Mutations in a minibinder against a Xanthobacter AP2 domain-containing protein

The target is an AP2 domain-containing protein from Xanthobacter.

Target sequence: MTTAPHYRGVSYDRLYRRWTAHIQVNGKRLFLGAFDTPEAAAETYDLAATEHHGSKAKLNKITQELAA

Starting binder sequence: MREAMRINREGIRRSARGELSAREMTAYLRRMAEAAGLPRPLWAPVRNFSEAASEMGSEKELIFLFRVFAKHLMRIIRRAANS

Structure prediction before any mutation:
């Protein structure tokens, strides 16, 4: 990644050099894991968003990883 | 892979019926990773679920997290099987 991408629900933890994913559910910020790449974190967020919102979910659409 | 899929299906079904504690849910994730022969560095969803579940006050939120982490772990298992 030449530029740190802005993915929904994804942040970089500089202390641990990992990408974390969170989702807001019922006013609570839920931890979804720590990952080696921002794309893995974004994929996890998309899974959580789909589980919570169903077809109305606003996703990061990580197409190349989903096609693999 | 097939055994991990069966464990996943059973865990999801039982959690939806309210039959599993957080500890039992974690055990299902652990069993999935073991059945798949998943290398330890790829076990992050098991640890992440256990940590997140310790802070849940709602069964509904616990079940939601379990479904998300189980789906994530199965994707990791599938990718490992395809490499």
């Amino acid at each position: 990644m030449t530029t740190a991408p802005h993915y929904r629900g994804v942040s970089y933890d500089r202390l641990y050099r990992r990408w974390t994913a969170h989702i807001q559910v019922n006013g609570k910020r839920l931890f979804l894991g720590a990952f080696d790449t921002p794309e893995a974190a974004a994929e996890t967020y998309d899974l959580a968003a789909t589980e919570h919102h169903g077809s109305k979910a606003k996703l990061n659409k990580i197409t190349q990883e989903l096609a693999a | 892979m097939r055994e991990a899929m069966r464990i996943n299906r059973e865990g999801i079904r039982r959690s939806a019926r309210g039959e599993l504690s957080a500890r039992e849910m974690t055990a299902y994730l652990r069993r999935m990773a073991e059945a798949a022969g998943l290398p330890r560095p790829l076990w992050a969803p098991v640890r992440n679920f256990s940590e997140a579940a310790s802070e849940m006050g709602s069964e509904k939120e616990l079940i939601f997290l379990f479904r998300v982490f189980a789906k994530h772990l199965m994707r990791i298992i599938r990718r490992a099987a395809n490499s």

Every structure and every effect on binding described here is computed, not measured in an experiment.

Trial 1. The binder mutation F69W enlarges a helix 4 ring that rests on target L32. The predicted consequence for complex formation is negligible, and the starting design remains the running best. Tryptophan hydrogen-bonds to the backbone of target L32 and reaches target F35 and T44, while binder R75 loses its packing against target E43. The gains and losses may cancel.

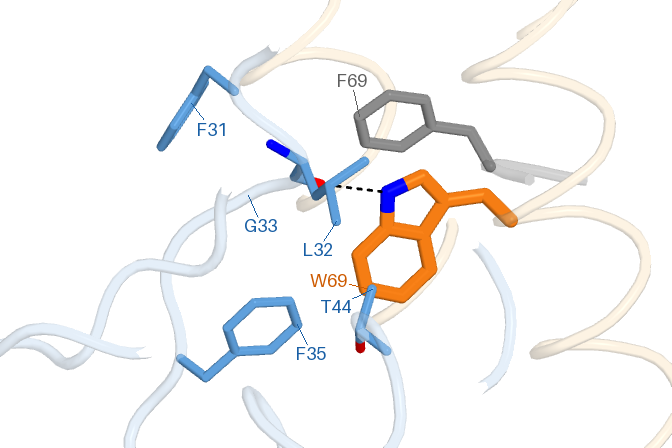
F69W beside target L32, F35 and T44, with the old side chain in gray, the new one in orange and target residues in blue. These views use one predicted model apiece and draw its polar contacts as dashes; the description keeps to bonds found in a majority of the models.

Trial 2. F64K+R67H+K71Y replaces a phenylalanine nestled among target V25, L30, A48, E51 and H52, along with basic residues that form salt bridges to target E51. In brief, predicted binding is far worse. The binder cannot be placed reliably. A charge in a largely nonpolar pocket and the removal of salt bridges are both plausible causes.

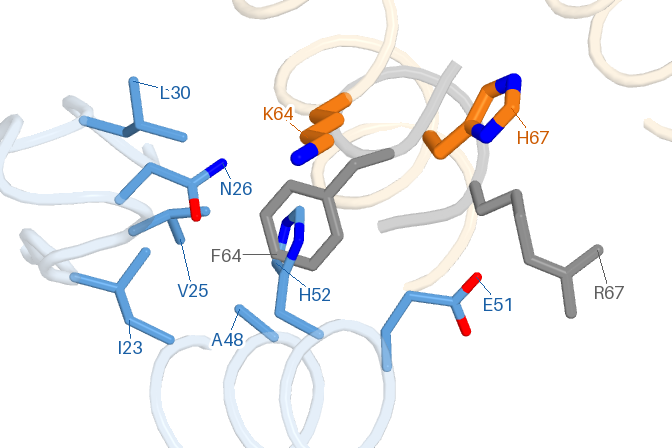
F64K and R67H with target V25, L30, A48, E51 and H52.

Trial 3. N48L+H72Y+R75Y alters helices 3 and 4. Binder N48 lies against target F31 and G33, H72 touches target F35 and hydrogen-bonds to T44, and R75 pairs with target E43 while leaning on L47. Modelled binding gets much worse. No dependable arrangement emerges, so crowding by the tyrosines is only one possible explanation.

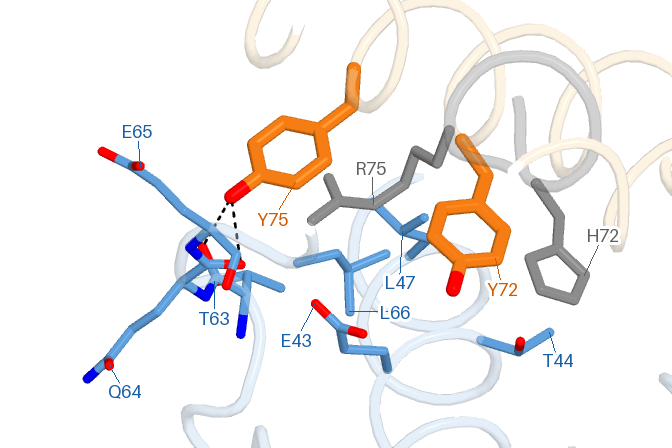
H72Y and R75Y with target E43, T44, L47 and L66.

Trial 4. F64M substitutes a flexible side chain for the ring between target V25, L30, A48, E51 and H52. The predicted outcome for engagement of the target is a loss. The binder's placement is uncertain, but methionine is also nonpolar, which suggests that the pocket needs the ring's shape as well as its hydrophobicity.

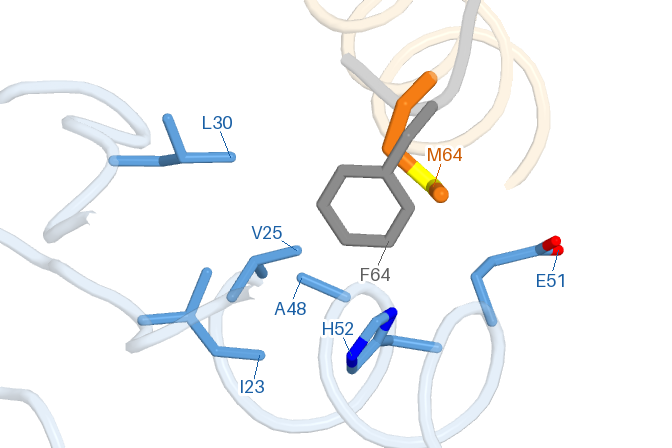
F64M among target V25, L30, A48 and H52.

Trial 5. H72Q+R75Y replaces the histidine that hydrogen-bonds to target T44 and the arginine paired with target E43. Affinity is expected to stay about level, and the pair is not kept. Glutamine preserves the bond to T44, and tyrosine lies against target L47 and L66, perhaps offsetting the missing salt bridge. R75Y alone is therefore unlikely to explain trial 3.

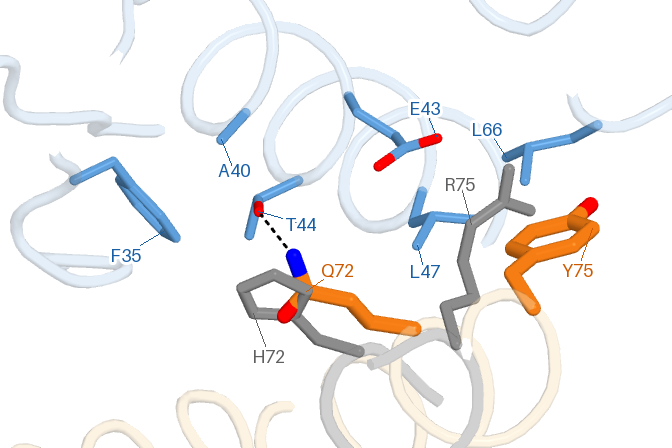
H72Q and R75Y with target E43, T44, L47 and L66.

Trial 6. V68W puts the largest side chain where a compact valine meets target A48 and E51. The computed verdict on binding is far worse. No trustworthy complex results. Valine sits close against the target's helix, where there is probably no room for an indole ring.

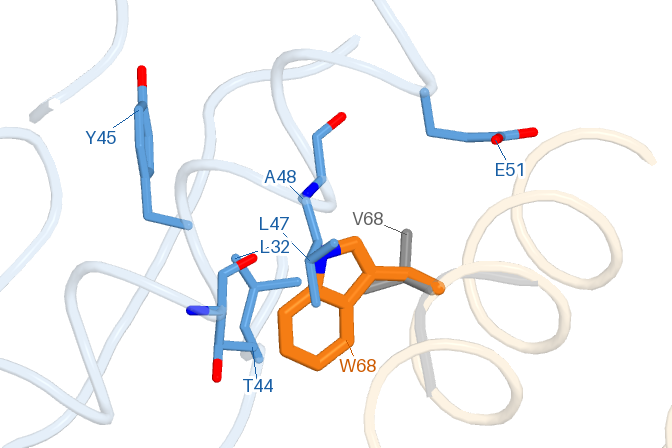
V68W laid onto the earlier design's pose, near target L47, A48 and E51.

Trial 7. F64V shortens the residue that spans the pocket from target V25 and L30 to H52. The consequence is a predicted loss in complex formation. The new contacts are uncertain, although the result agrees with trial 4: a smaller aliphatic side chain seems unable to stand in for the broad ring.

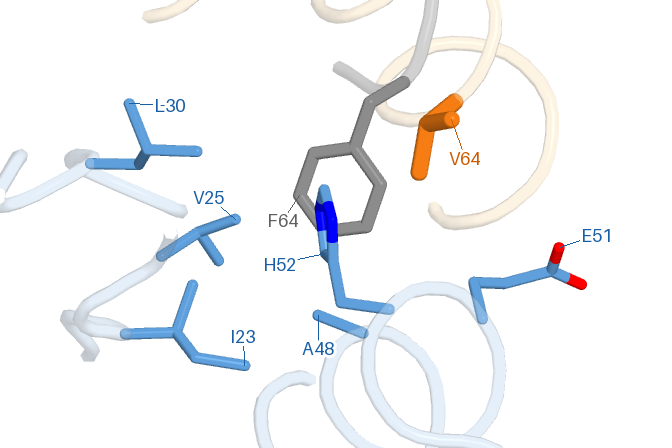
F64V among target V25, L30, A48 and H52.

Trial 8. F69H exchanges the ring resting on target L32 for a smaller, polar one. In short, predicted binding is far better, and this variant becomes the running best. Histidine hydrogen-bonds to the L32 backbone, while binder N48, E61 and L65 gain packing against target F35, K28 and L32, respectively. Tryptophan also bonds to this backbone without benefit, so histidine's advantage may lie in satisfying the target's strand with less bulk.

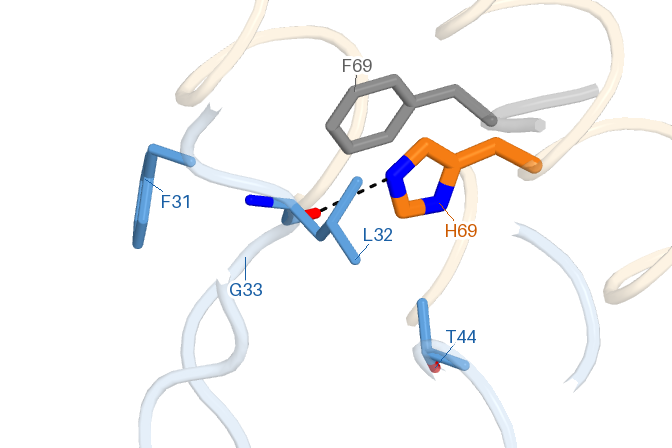
F69H with target F31, L32, G33 and T44.

Trial 9. N48A+L65I changes an asparagine that now touches target G33 and F35 and hydrogen-bonds to the A34 backbone, plus a leucine on target L32. Modelled binding improves, and both mutations are carried forward. Alanine keeps the F35 contact, whereas isoleucine only grazes target F31 and L32. Binder E51 gains a salt bridge to target R18 and takes over the bond to A34, suggesting that the surfaces settle together more favorably.

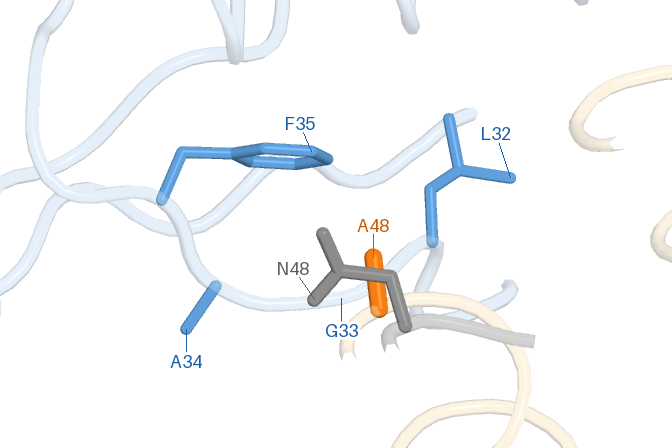
N48A with target G33, A34 and F35.

Trial 10. A52Y enlarges a helix 3 alanine tucked against target F31 and L32. For engagement of the target, the computed result is a loss. Tyrosine retains only F31; binder E51 loses its bond to target A34, and binder E55 its contact with F31. The ring probably holds the helix away from the strand.

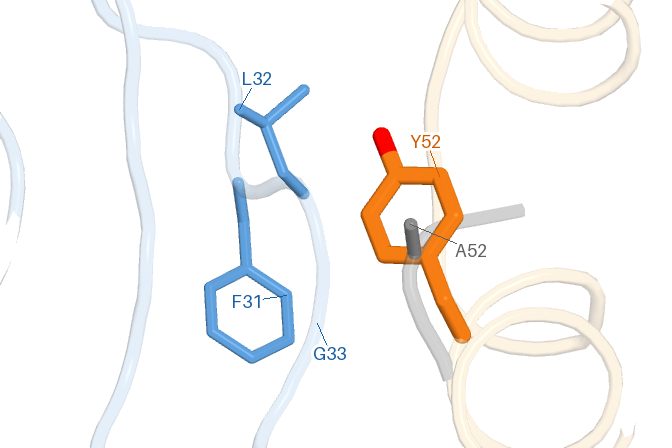
A52Y with target F31, L32 and G33.

Trial 11. A48Q+V68S+H69L replaces the alanine on target F35, the valine against target L47, A48 and E51, and the histidine bonded to target L32. Affinity is expected to fall sharply. The binder has no well-defined placement. Leucine's side chain cannot hydrogen-bond and serine offers little nonpolar surface, but their effects cannot be separated from glutamine's.

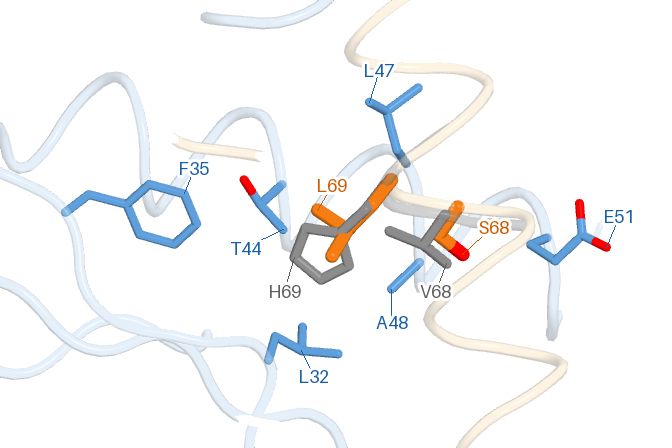
V68S and H69L laid onto the earlier design's pose, near target L32, T44, L47 and A48.

Trial 12. I12L changes a helix 1 residue that has no lasting contact with the target. The prediction is essentially no difference in binding, and isoleucine stays. Leucine is equally out of reach, as suits a conservative exchange away from the interface.

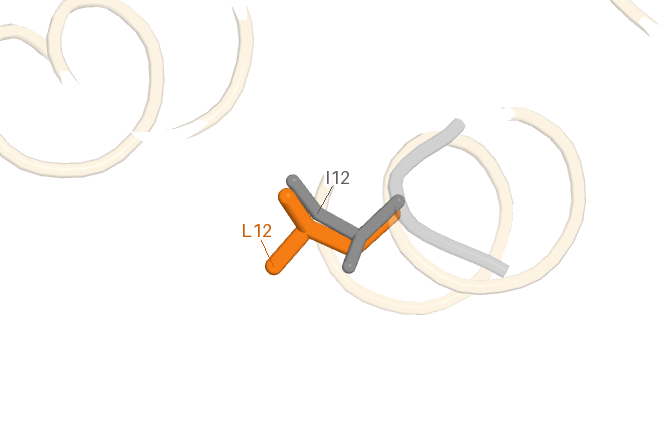
I12L, with no target residue near enough to be drawn.

Trial 13. A44E+E51A adds an acid where alanine brushes target F35 and removes the acid that engages target R18 and the A34 backbone. Complex formation is predicted to suffer. Binder E44 contacts F35 and hydrogen-bonds to the backbone of target D36, but lies near that residue's negative charge. Binder A51 only skims target F31, and H69 loses its packing on the target. Repulsion and lost contacts may both contribute.

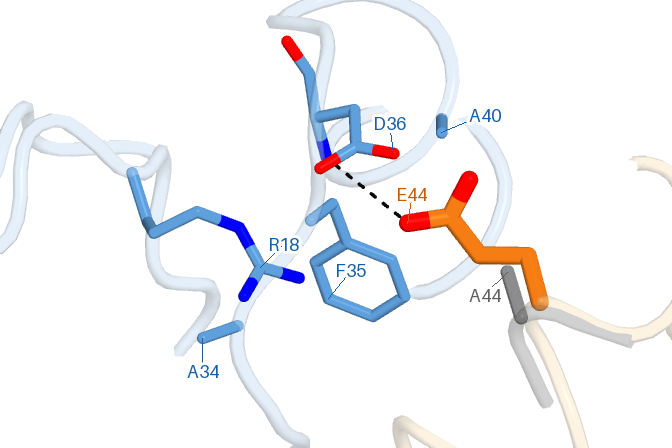
A44E with target F35, D36 and A40.

Trial 14. E51M+H72L replaces the same binder glutamate, together with a histidine that now hydrogen-bonds to target E43 and T44. In a word, the predicted effect is neutral, and neither mutation is kept. Methionine covers target F31 and A34, and leucine fits against target E43, T44 and L47. Nonpolar packing appears to compensate for the polar bonds given up.

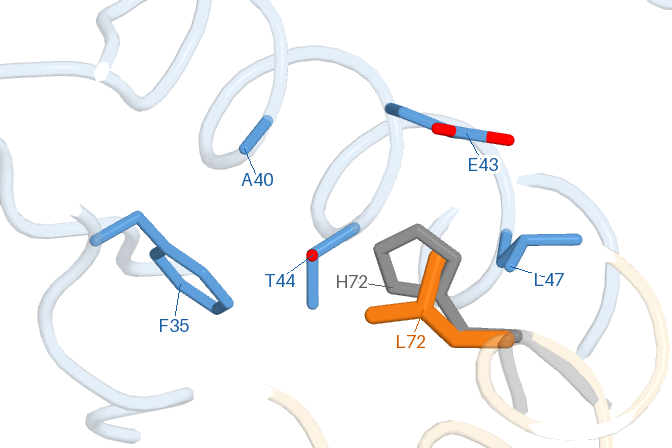
H72L with target E43, T44 and L47.

Trial 15. S50A+I65L+K71A changes a serine with no stable target contact, an isoleucine that grazes target F31 and L32, and a lysine salt-bridged to target E51. Binding gets better in the model, making this the running best. The restored leucine rests on L32 again, while A71 scarcely reaches target L47 and A50 stays off the interface. Binder E51 loses its bond to target A34, and binder H69 loses some packing. The contacts do not clearly explain the gain, though alanine's preference for helices could help.

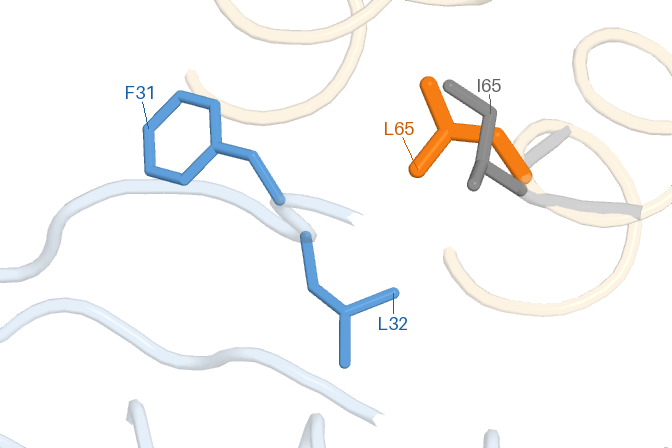
I65L with target F31 and L32.

Trial 16. A48Y+A71I+R75K replaces the alanines near target F35 and L47 and the arginine paired with target E43. The outcome is a large predicted loss of engagement. Tyrosine contacts target A34, F35 and D36, hydrogen-bonding to the last, and isoleucine meets target L47 and E51. However, lysine lacks the E43 salt bridge, and binder A52 and E61 lose packing against target L32 and K28. New local contacts may come at the expense of the overall fit.

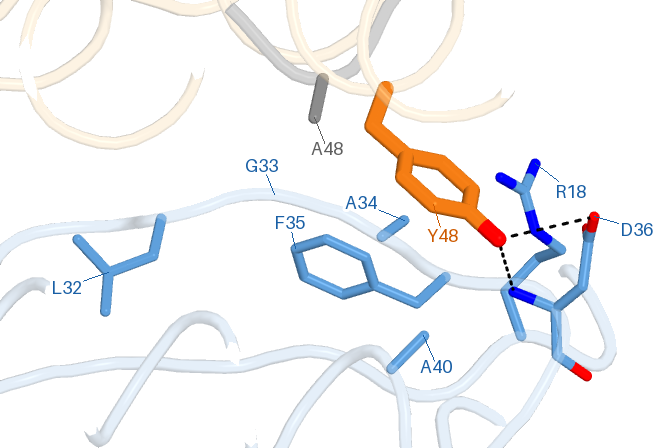
A48Y with target A34, F35 and D36.

Trial 17. A52H+E61Q+H69L alters the alanine against target F31 and L32, the glutamate salt-bridged to target K28, and the histidine bonded to the L32 backbone. Predicted affinity drops steeply. No reliable binding geometry is found. The result echoes the added bulk of trial 10 and shares H69L with trial 11, but neutralizing binder E61 may also matter.

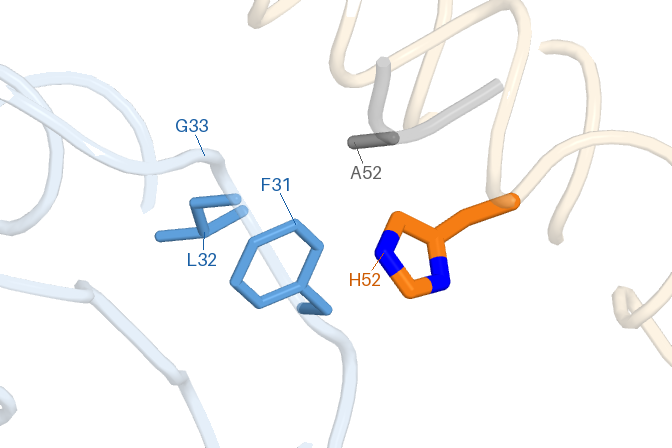
A52H with target F31, L32 and G33.

Trial 18. E51I+R67Y+A71F replaces a glutamate now only loosely touching target R18, F31 and A34, the arginine paired with target E51, and the alanine near target L47. The computed verdict is much weaker binding. Isoleucine lies against F31, but the new aromatic rings hardly engage target E51. Giving up the salt bridge for so little packing is a possible cause.

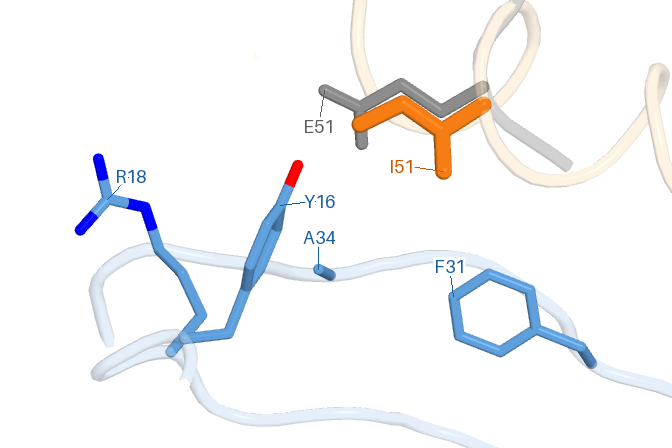
E51I with target R18, F31 and A34.

Trial 19. A44F places a ring where alanine lightly touches target F35. No appreciable difference in complex formation is predicted, and the running best stands. Phenylalanine meets target F35 and A40, and binder H72 gains packing against target T44. These contacts do not explain the absence of a benefit.

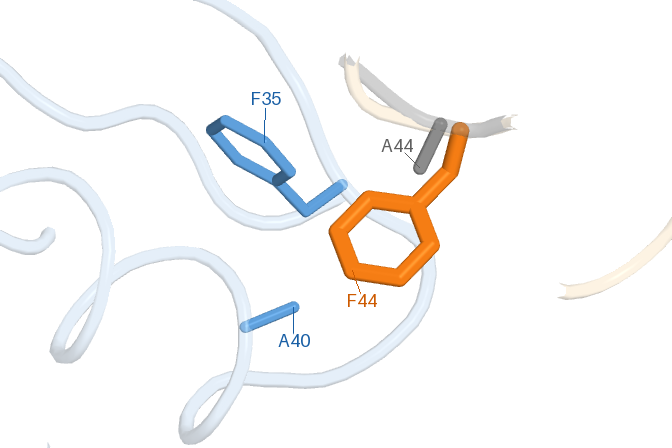
A44F with target F35 and A40.

The best design overall comes from trial 15. It differs from the start by N48A+S50A+F69H+K71A and is predicted to bind far better, with a confidently modelled interface.

Final binder sequence: MREAMRINREGIRRSARGELSAREMTAYLRRMAEAAGLPRPLWAPVRAFAEAASEMGSEKELIFLFRVHAAHLMRIIRRAANS

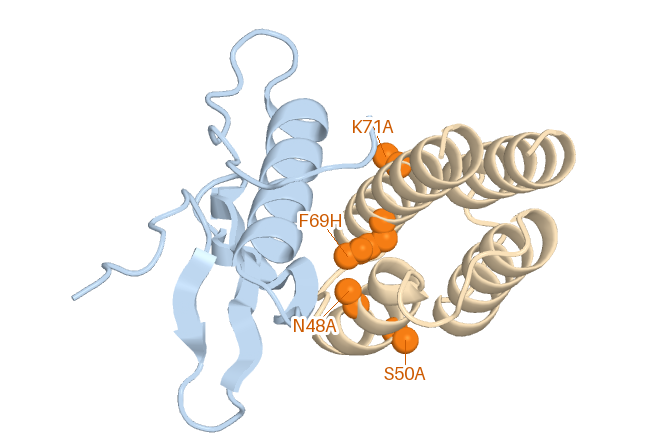
The whole final complex, with the target in pale blue, the binder in pale orange and side chains that differ from the start as orange spheres.

Against this target, the predictions favor a helix 4 that combines close nonpolar fit with well-placed polar groups. Binder position 64 is best served by phenylalanine among target L30, A48, E51 and H52, position 68 by a compact valine against target L47 and A48, and position 69 by histidine bonded to the backbone of target L32, with binder L65 alongside. F69H is the one gain traced to a single mutation. Around this core, binder E61 pairs with target K28, R67 with target E51, and R75 and R79 with target E43. Binder H72 hydrogen-bonds to target E43 and T44, although glutamine and leucine are tolerated in the combinations tried, and the salt bridge from binder K71 appears dispensable.

On helix 3, the predictions favor alanine at positions 48 and 52, where the binder lies close to the target strand from F31 to F35. They disfavor bulk at binder positions 52 and 68 and aliphatic substitutes for F64. With less certainty, because the mutations come in groups, they also argue against a large residue at 48, leucine at 69, the loss of binder R67, and an acid beside target D36.